User: Which surface of this target, a PD-(D/E)XK endonuclease-like domain-containing protein from the TACK group, does the minibinder cover?
Target: MQLNFRLSYYSITTFLKCPKKFEYIYSIKPDKVLKQARAKEADWGVRVHEAIAQYYSWLLHAGNDIDDSLREAKIIDFFEQKRDPARDSEYDEFITTCCNNFIKYELKKRPKNTKIEAIEVECRNEYLTGRLDLVLSDRVIDWKTGKPMSFFDESLIVQGSIYLLLTGLPKVDFVFLRTGKVLTLTSPNTKLIQHVVDEIESKTEFEKRVSPLCRFCEYQLWCQFSDKVLWQL
Starting binder: MKVIRKGYNFTVKGKKVLIEANYDFEENKLYVTQFFDGLGSPSQIIDFDDVEEEEFEDYMKELVNDAVKFAKKFLKRHYGL

Computed backbone of the complex, before any changes:
Amino acid sequence: MQLNFRLSYYSITTFLKCPKKFEYIYSIKPDKVLKQARAKEADWGVRVHEAIAQYYSWLLHAGNDIDDSLREAKIIDFFEQKRDPARDSEYDEFITTCCNNFIKYELKKRPKNTKIEAIEVECRNEYLTGRLDLVLSDRVIDWKTGKPMSFFDESLIVQGSIYLLLTGLPKVDFVFLRTGKVLTLTSPNTKLIQHVVDEIESKTEFEKRVSPLCRFCEYQLWCQFSDKVLWQL
Amino acid sequence: MKVIRKGYNFTVKGKKVLIEANYDFEENKLYVTQFFDGLGSPSQIIDFDDVEEEEFEDYMKELVNDAVKFAKKFLKRHYGL
């Protein structure tokens, strides 16, 4: 495939999971796809990302040397604004858990002598693009709000490598807000990224990779003769 | 200063894989590195502020098992090993 567009974390991980889905998105581009309902947890994550971005926007304008009590109170205020009585109790527990773990990270773990360089920013180079949650003077931070995952998941290595290559920064923190765990990546896997790029460029035909994920694929209509997709009906 | 070090070596079709895990009790941090013959490998730092010392060996086994699974999957996918 001729790459006349930049690759992202999403595009590379899509290719690794299913080359045929990658071809649908970036080459075939069908004009009609199945509309997929978002998972509840994906929408929940958007609310948490908003609260965190609001906090850092406030902190950036408030200046340096804000005491921990005021910072904690502001974090709580922005997270409380995301509560919704129309949602179920699991959502309120999620907001509480993420808030508490974000406070722990922000007040106890985040390096205090780092400058906030950007909040929710798009970065690009010749081959890559990404949207970064928080850029500090020495690292990128990415907030993970989904279910717990292995620290050695290939998608984390891909995402972190892209962010390090885009920014030239020495570190990426993945902050898992459901658990309070932090994973720091200190070097990109450049060979993995290059290998994926080379593989995409060399392909003229993209194979199907049938999996349980096919139940959620918006291209089921175009892939309707897949053995796994047919059983979902 | 107490440091626990674990090393895991295996060979897949002539490619040497080394996984080193070093836990520093003063920092409460786990340093994990993977070395692939001829491959770049990211270094990782995992913060263990909420893991008790008595739980450490079981948690280390789980993390290292996941690292081994990643290494095997990576070698198979990208090198046909």

Reply: It covers the target strand around V182 to T186 and a neighboring hydrophobic patch containing F151, F152 and I157. The binder's fifth strand pairs with that strand, and its helix lies across the patch. All structures and outcomes here are computed, not measured.

User: What does L63R+D66N+K73I do as a first step?

Reply: It is predicted to bind worse, so the start remains the running best. In the binder's helix, L63 packs against target F151, D66 grazes F152, and K73 has no lasting contact. The variant has no reliable pose. Charge beside an aromatic patch may be costly, but no edit is isolated.

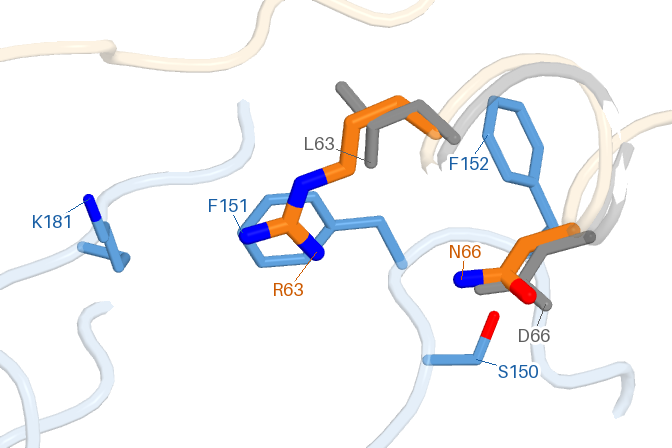
L63R+D66N overlaid on the earlier pose near target F151 and F152, with old side chains gray, new ones orange and target residues blue. Dashes in these pictures mark polar contacts in a single prediction; the text follows the consensus of the predictions, so the two can differ.

User: And P42R, in the pairing strand?

Reply: Predicted affinity decreases, and the edit is dropped. Proline rests against target I157, L185 and N189, while the arginine variant cannot be placed confidently. A long, charged side chain probably suits this largely hydrophobic spot poorly.

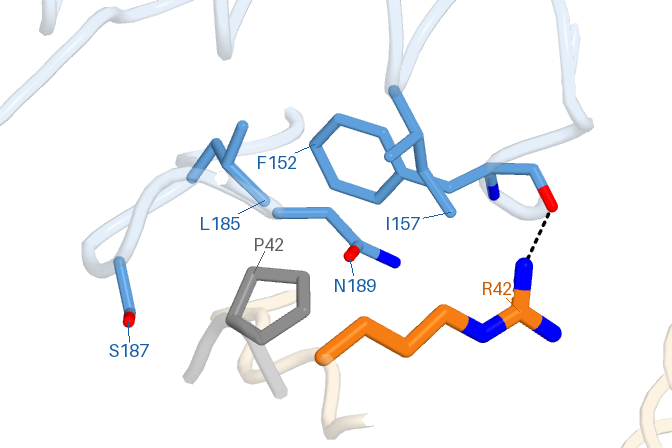
P42R with target I157, L185 and N189.

User: What about G40Y, in the same strand?

Reply: Predicted affinity holds level, so glycine stays. It skims target N189 and K191, and tyrosine only skims N189, so the ring finds little to pack against.

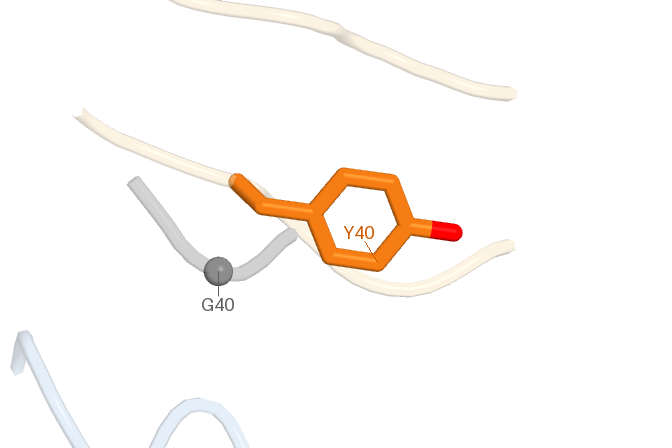
G40Y, with no target residue close enough to draw.

User: Next door, L39K?

Reply: This is expected to hurt and is discarded. Leucine only brushes target K191, and the lysine variant has no dependable pose. Repulsion between the lysines is possible, but so faint a contact settles little.

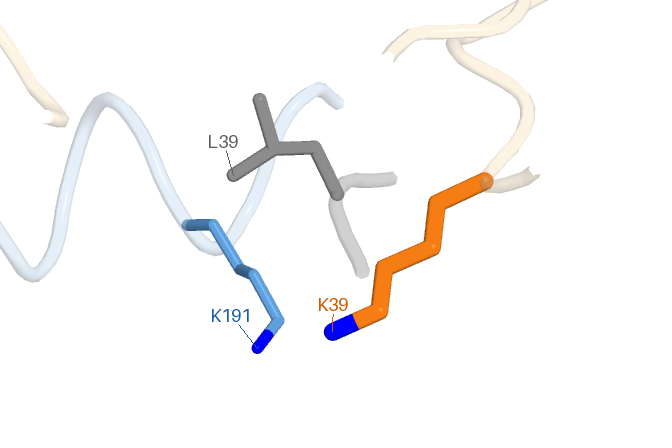
L39K overlaid on the earlier pose beside target K191.

User: How does L39I+D50F+Y59H fare?

Reply: The set is computed to be unfavorable and is left behind. The original residues all sit at the fringe: L39 near target K191, loop residue D50 near K104 and K181, and helix residue Y59 near K181. No trustworthy pose emerges, and these light contacts don't identify a cause.

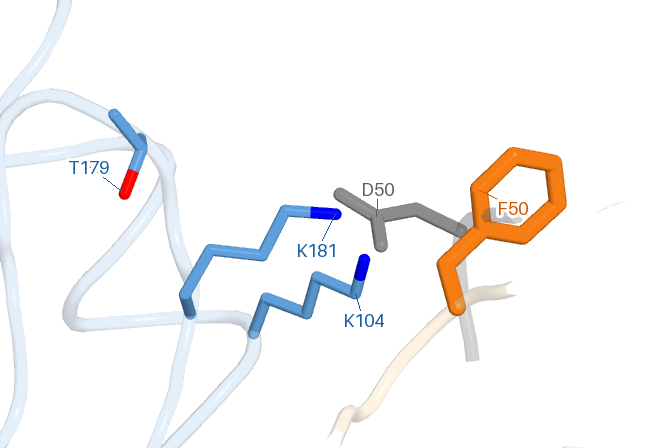
D50F overlaid on the earlier pose near target K104, T179 and K181.

User: What happens with F70R, in the helix?

Reply: The design is predicted to bind worse, so the start still stands. Phenylalanine sits against target F152, E154 and I157, whereas arginine leaves the pose uncertain. Even with a glutamate nearby, charge seems a poor substitute for aromatic packing.

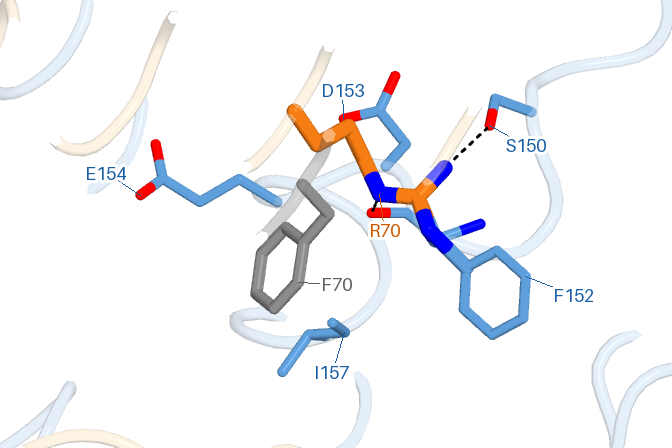
F70R with target F152, E154 and I157.

User: Back in the pairing strand, Q44F?

Reply: Predicted affinity increases, making this the running best. Glutamine lies against target F152 and L183. Phenylalanine keeps both and reaches I157 and L185, plausibly filling a hydrophobic hollow better than a polar amide can. Elsewhere, binder D50 gains a salt bridge to target K104, while binder V32 loses its packing on F152.

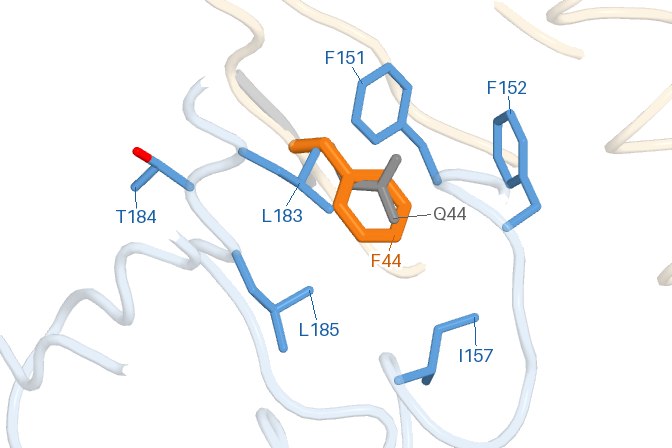
Q44F among target F152, I157, L183 and L185.

User: What does P42H do on that background?

Reply: It is predicted to bind far better and is carried forward. In the Q44F design, proline only grazes target L185, S187 and N189. Histidine packs against I157 and N189 and hydrogen bonds to N189, so a compact ring with polar nitrogens seems to fit where arginine does not. Binder H78 also gains a hydrogen bond to target E154, though binder D47 loses its backbone pairing with V182.

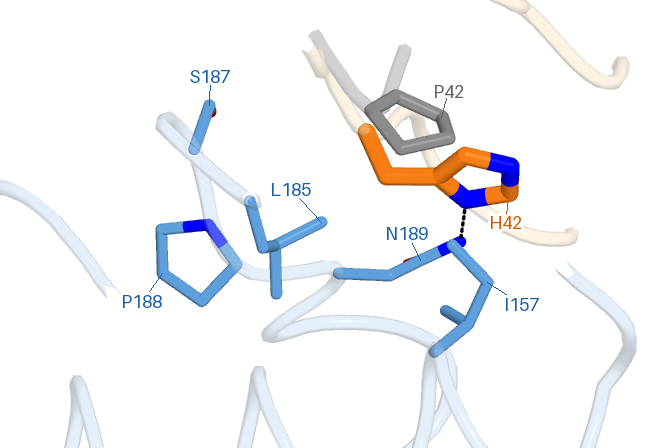
P42H with target I157, L185 and N189.

User: And the loop edit E26D?

Reply: Predicted affinity is essentially unchanged, and the edit is not kept. Neither acid makes a steady contact with the target, so shortening the side chain probably matters little.

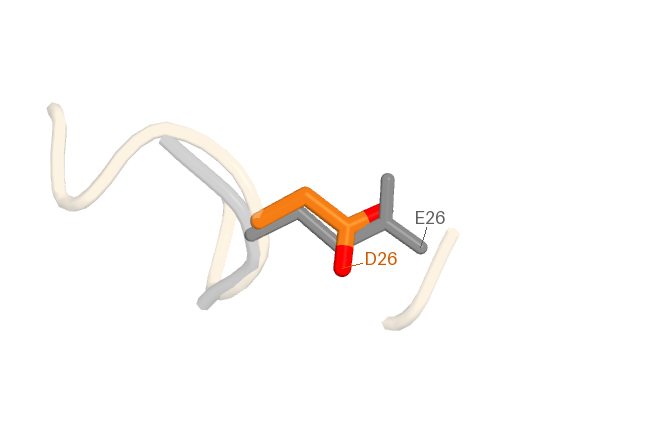
E26D, with no target residue within drawing range.

User: What about Y8N+K15E+E20L?

Reply: Together they are computed to be strongly favorable, and all join the running best. Positions 8 and 15 are in loops and 20 is in the third strand, and none touches the target steadily before or after. Binder D47 regains its backbone pairing with target V182, and binder D66 packs against S150. The effect may come through the binder's fold, but the contacts don't explain it or single out an edit.

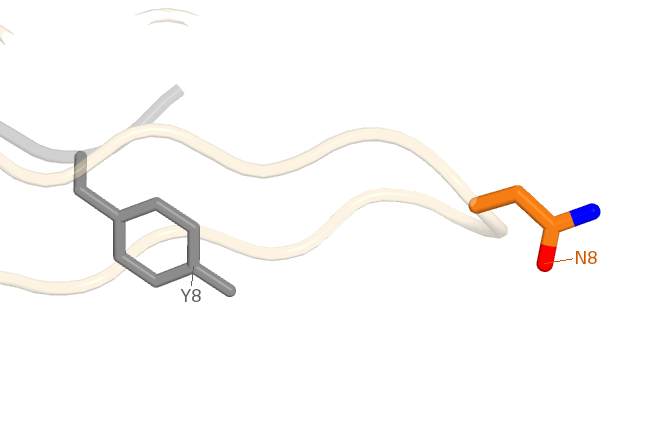
Y8N, with the old binder overlaid on the new pose and no target residue near enough to show.

User: How about D47F, in the pairing strand?

Reply: It is expected to make no real difference, so aspartate stays. D47 forms a salt bridge with target K109 and both pairs with and packs against V182. Phenylalanine gives up the salt bridge and backbone pairing but packs on V182 and T184, apparently an even trade.

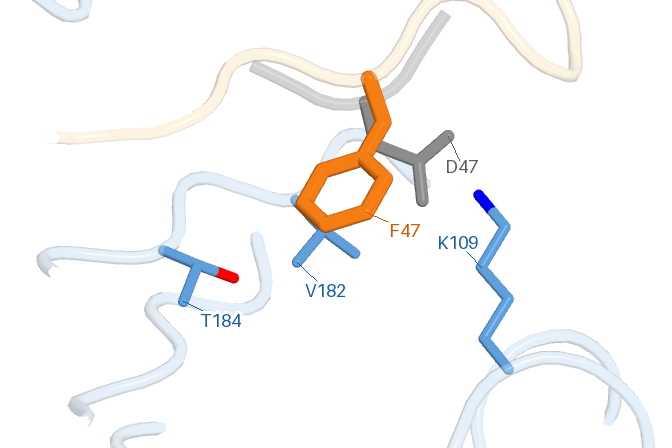
D47F with target K109, V182 and T184.

User: And I19E, in the third strand?

Reply: The design is predicted to bind about as well, and the running best stands. Both side chains merely brush target F152, perhaps too lightly for the charge to matter.

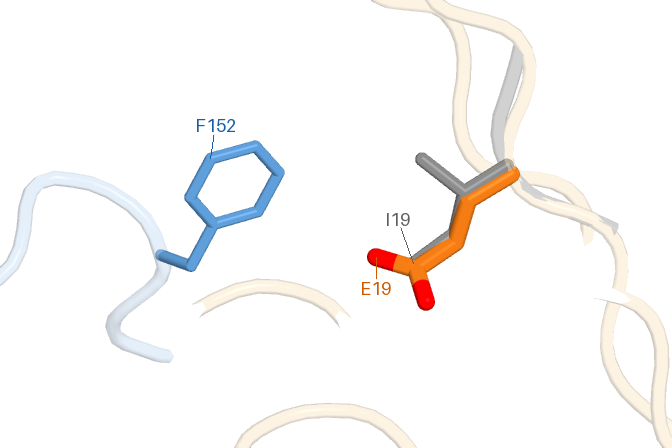
I19E near target F152.

User: What does Y59R do in the helix?

Reply: It is computed to be neutral and is not adopted. Tyrosine skims target F151 and K181, while arginine puts a like charge near K181. This edge appears to tolerate that.

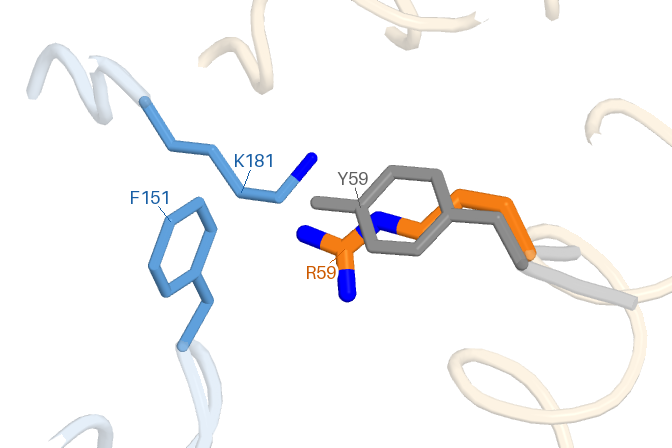
Y59R near target F151 and K181.

User: And I45L, in the pairing strand?

Reply: Predicted affinity barely moves, so isoleucine remains. Both residues make a backbone hydrogen bond with target T184 and pack against T186, and leucine also leans on T184. The backbone pairing likely matters more than the side chain's branching.

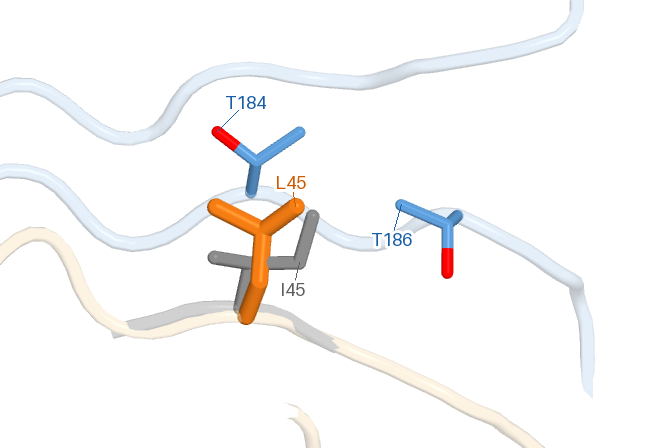
I45L with target T184 and T186.

User: What about F70K?

Reply: Predicted affinity decreases sharply, and the edit is rejected. The ring that packs against target F152, E154 and I157 is gone, and no reliable pose remains. As with arginine, a flexible, charged chain seems unable to replace it.

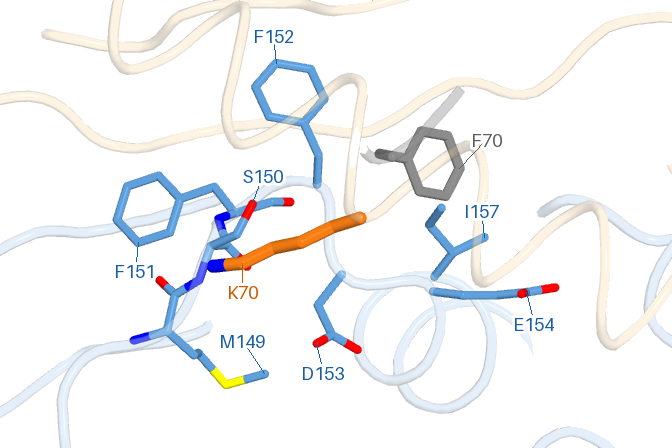
F70K overlaid on the earlier pose near target F152, E154 and I157.

User: And D50L, in the loop?

Reply: This is expected neither to help nor to hurt, and is set aside. Aspartate lightly touches target K104, G180 and K181, while leucine settles against G180. The acid appears dispensable here.

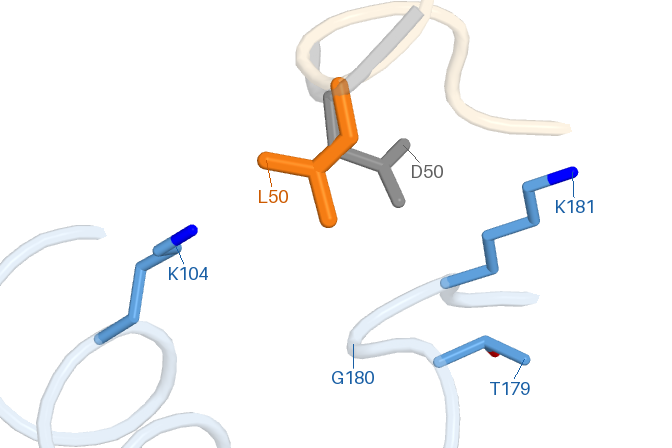
D50L near target K104, G180 and K181.

User: How does F70W fare?

Reply: Predicted affinity stays about the same, so phenylalanine is retained. Tryptophan keeps the packing on target F152, trades E154 and I157 for S150 and D153, and hydrogen bonds to S150. Set beside arginine and lysine, this suggests that an aromatic ring is what counts.

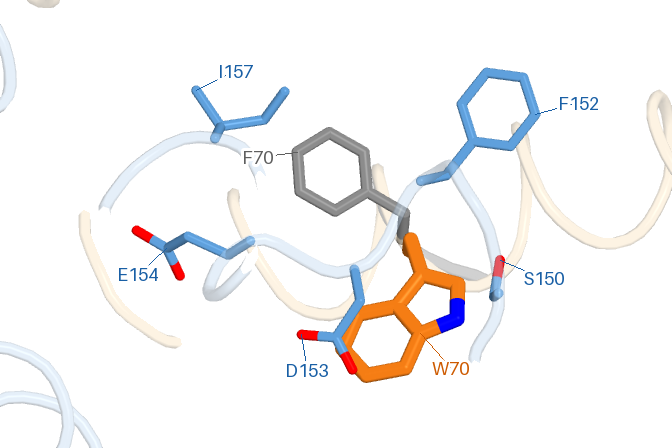
F70W with target S150, F152, D153, E154 and I157.

User: Which design is best overall?

Reply: The one carrying Y8N+K15E+E20L+P42H+Q44F. It is predicted to bind far better than the start, with a confidently modelled interface.
Final binder: MKVIRKGNNFTVKGEKVLILANYDFEENKLYVTQFFDGLGSHSFIIDFDDVEEEEFEDYMKELVNDAVKFAKKFLKRHYGL

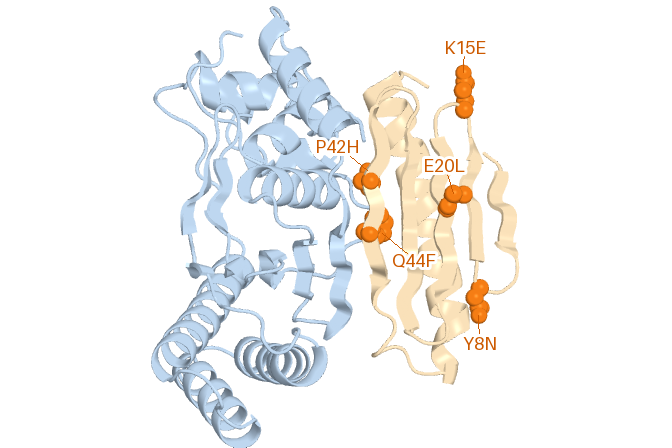
The whole final complex, with the target pale blue, the binder pale orange and side chains that differ from the start as orange spheres.

User: What does this target want from a binder?

Reply: The predictions favor a strand whose backbone, at binder positions 43, 45 and 47, pairs with the target between V182 and S187. Beside that pairing, they favor phenylalanine at 44 against target F152, L183 and L185, and histidine at 42, packing on I157 and hydrogen bonding to N189.

In the helix, they favor phenylalanine or tryptophan at 70, over target F152. Binder L63 and A67 also cover F152, while R77 and H78 make polar contacts with target E154, though none of these is tested alone. The distant set Y8N+K15E+E20L is favored too, for reasons that remain unclear.

Binder positions 19, 26, 40, 45, 47, 50 and 59 each tolerate the single edit tried, with no predicted gain. The predictions argue against lysine at 39, arginine at 42, and either at 70, as well as the combinations L63R+D66N+K73I and L39I+D50F+Y59H.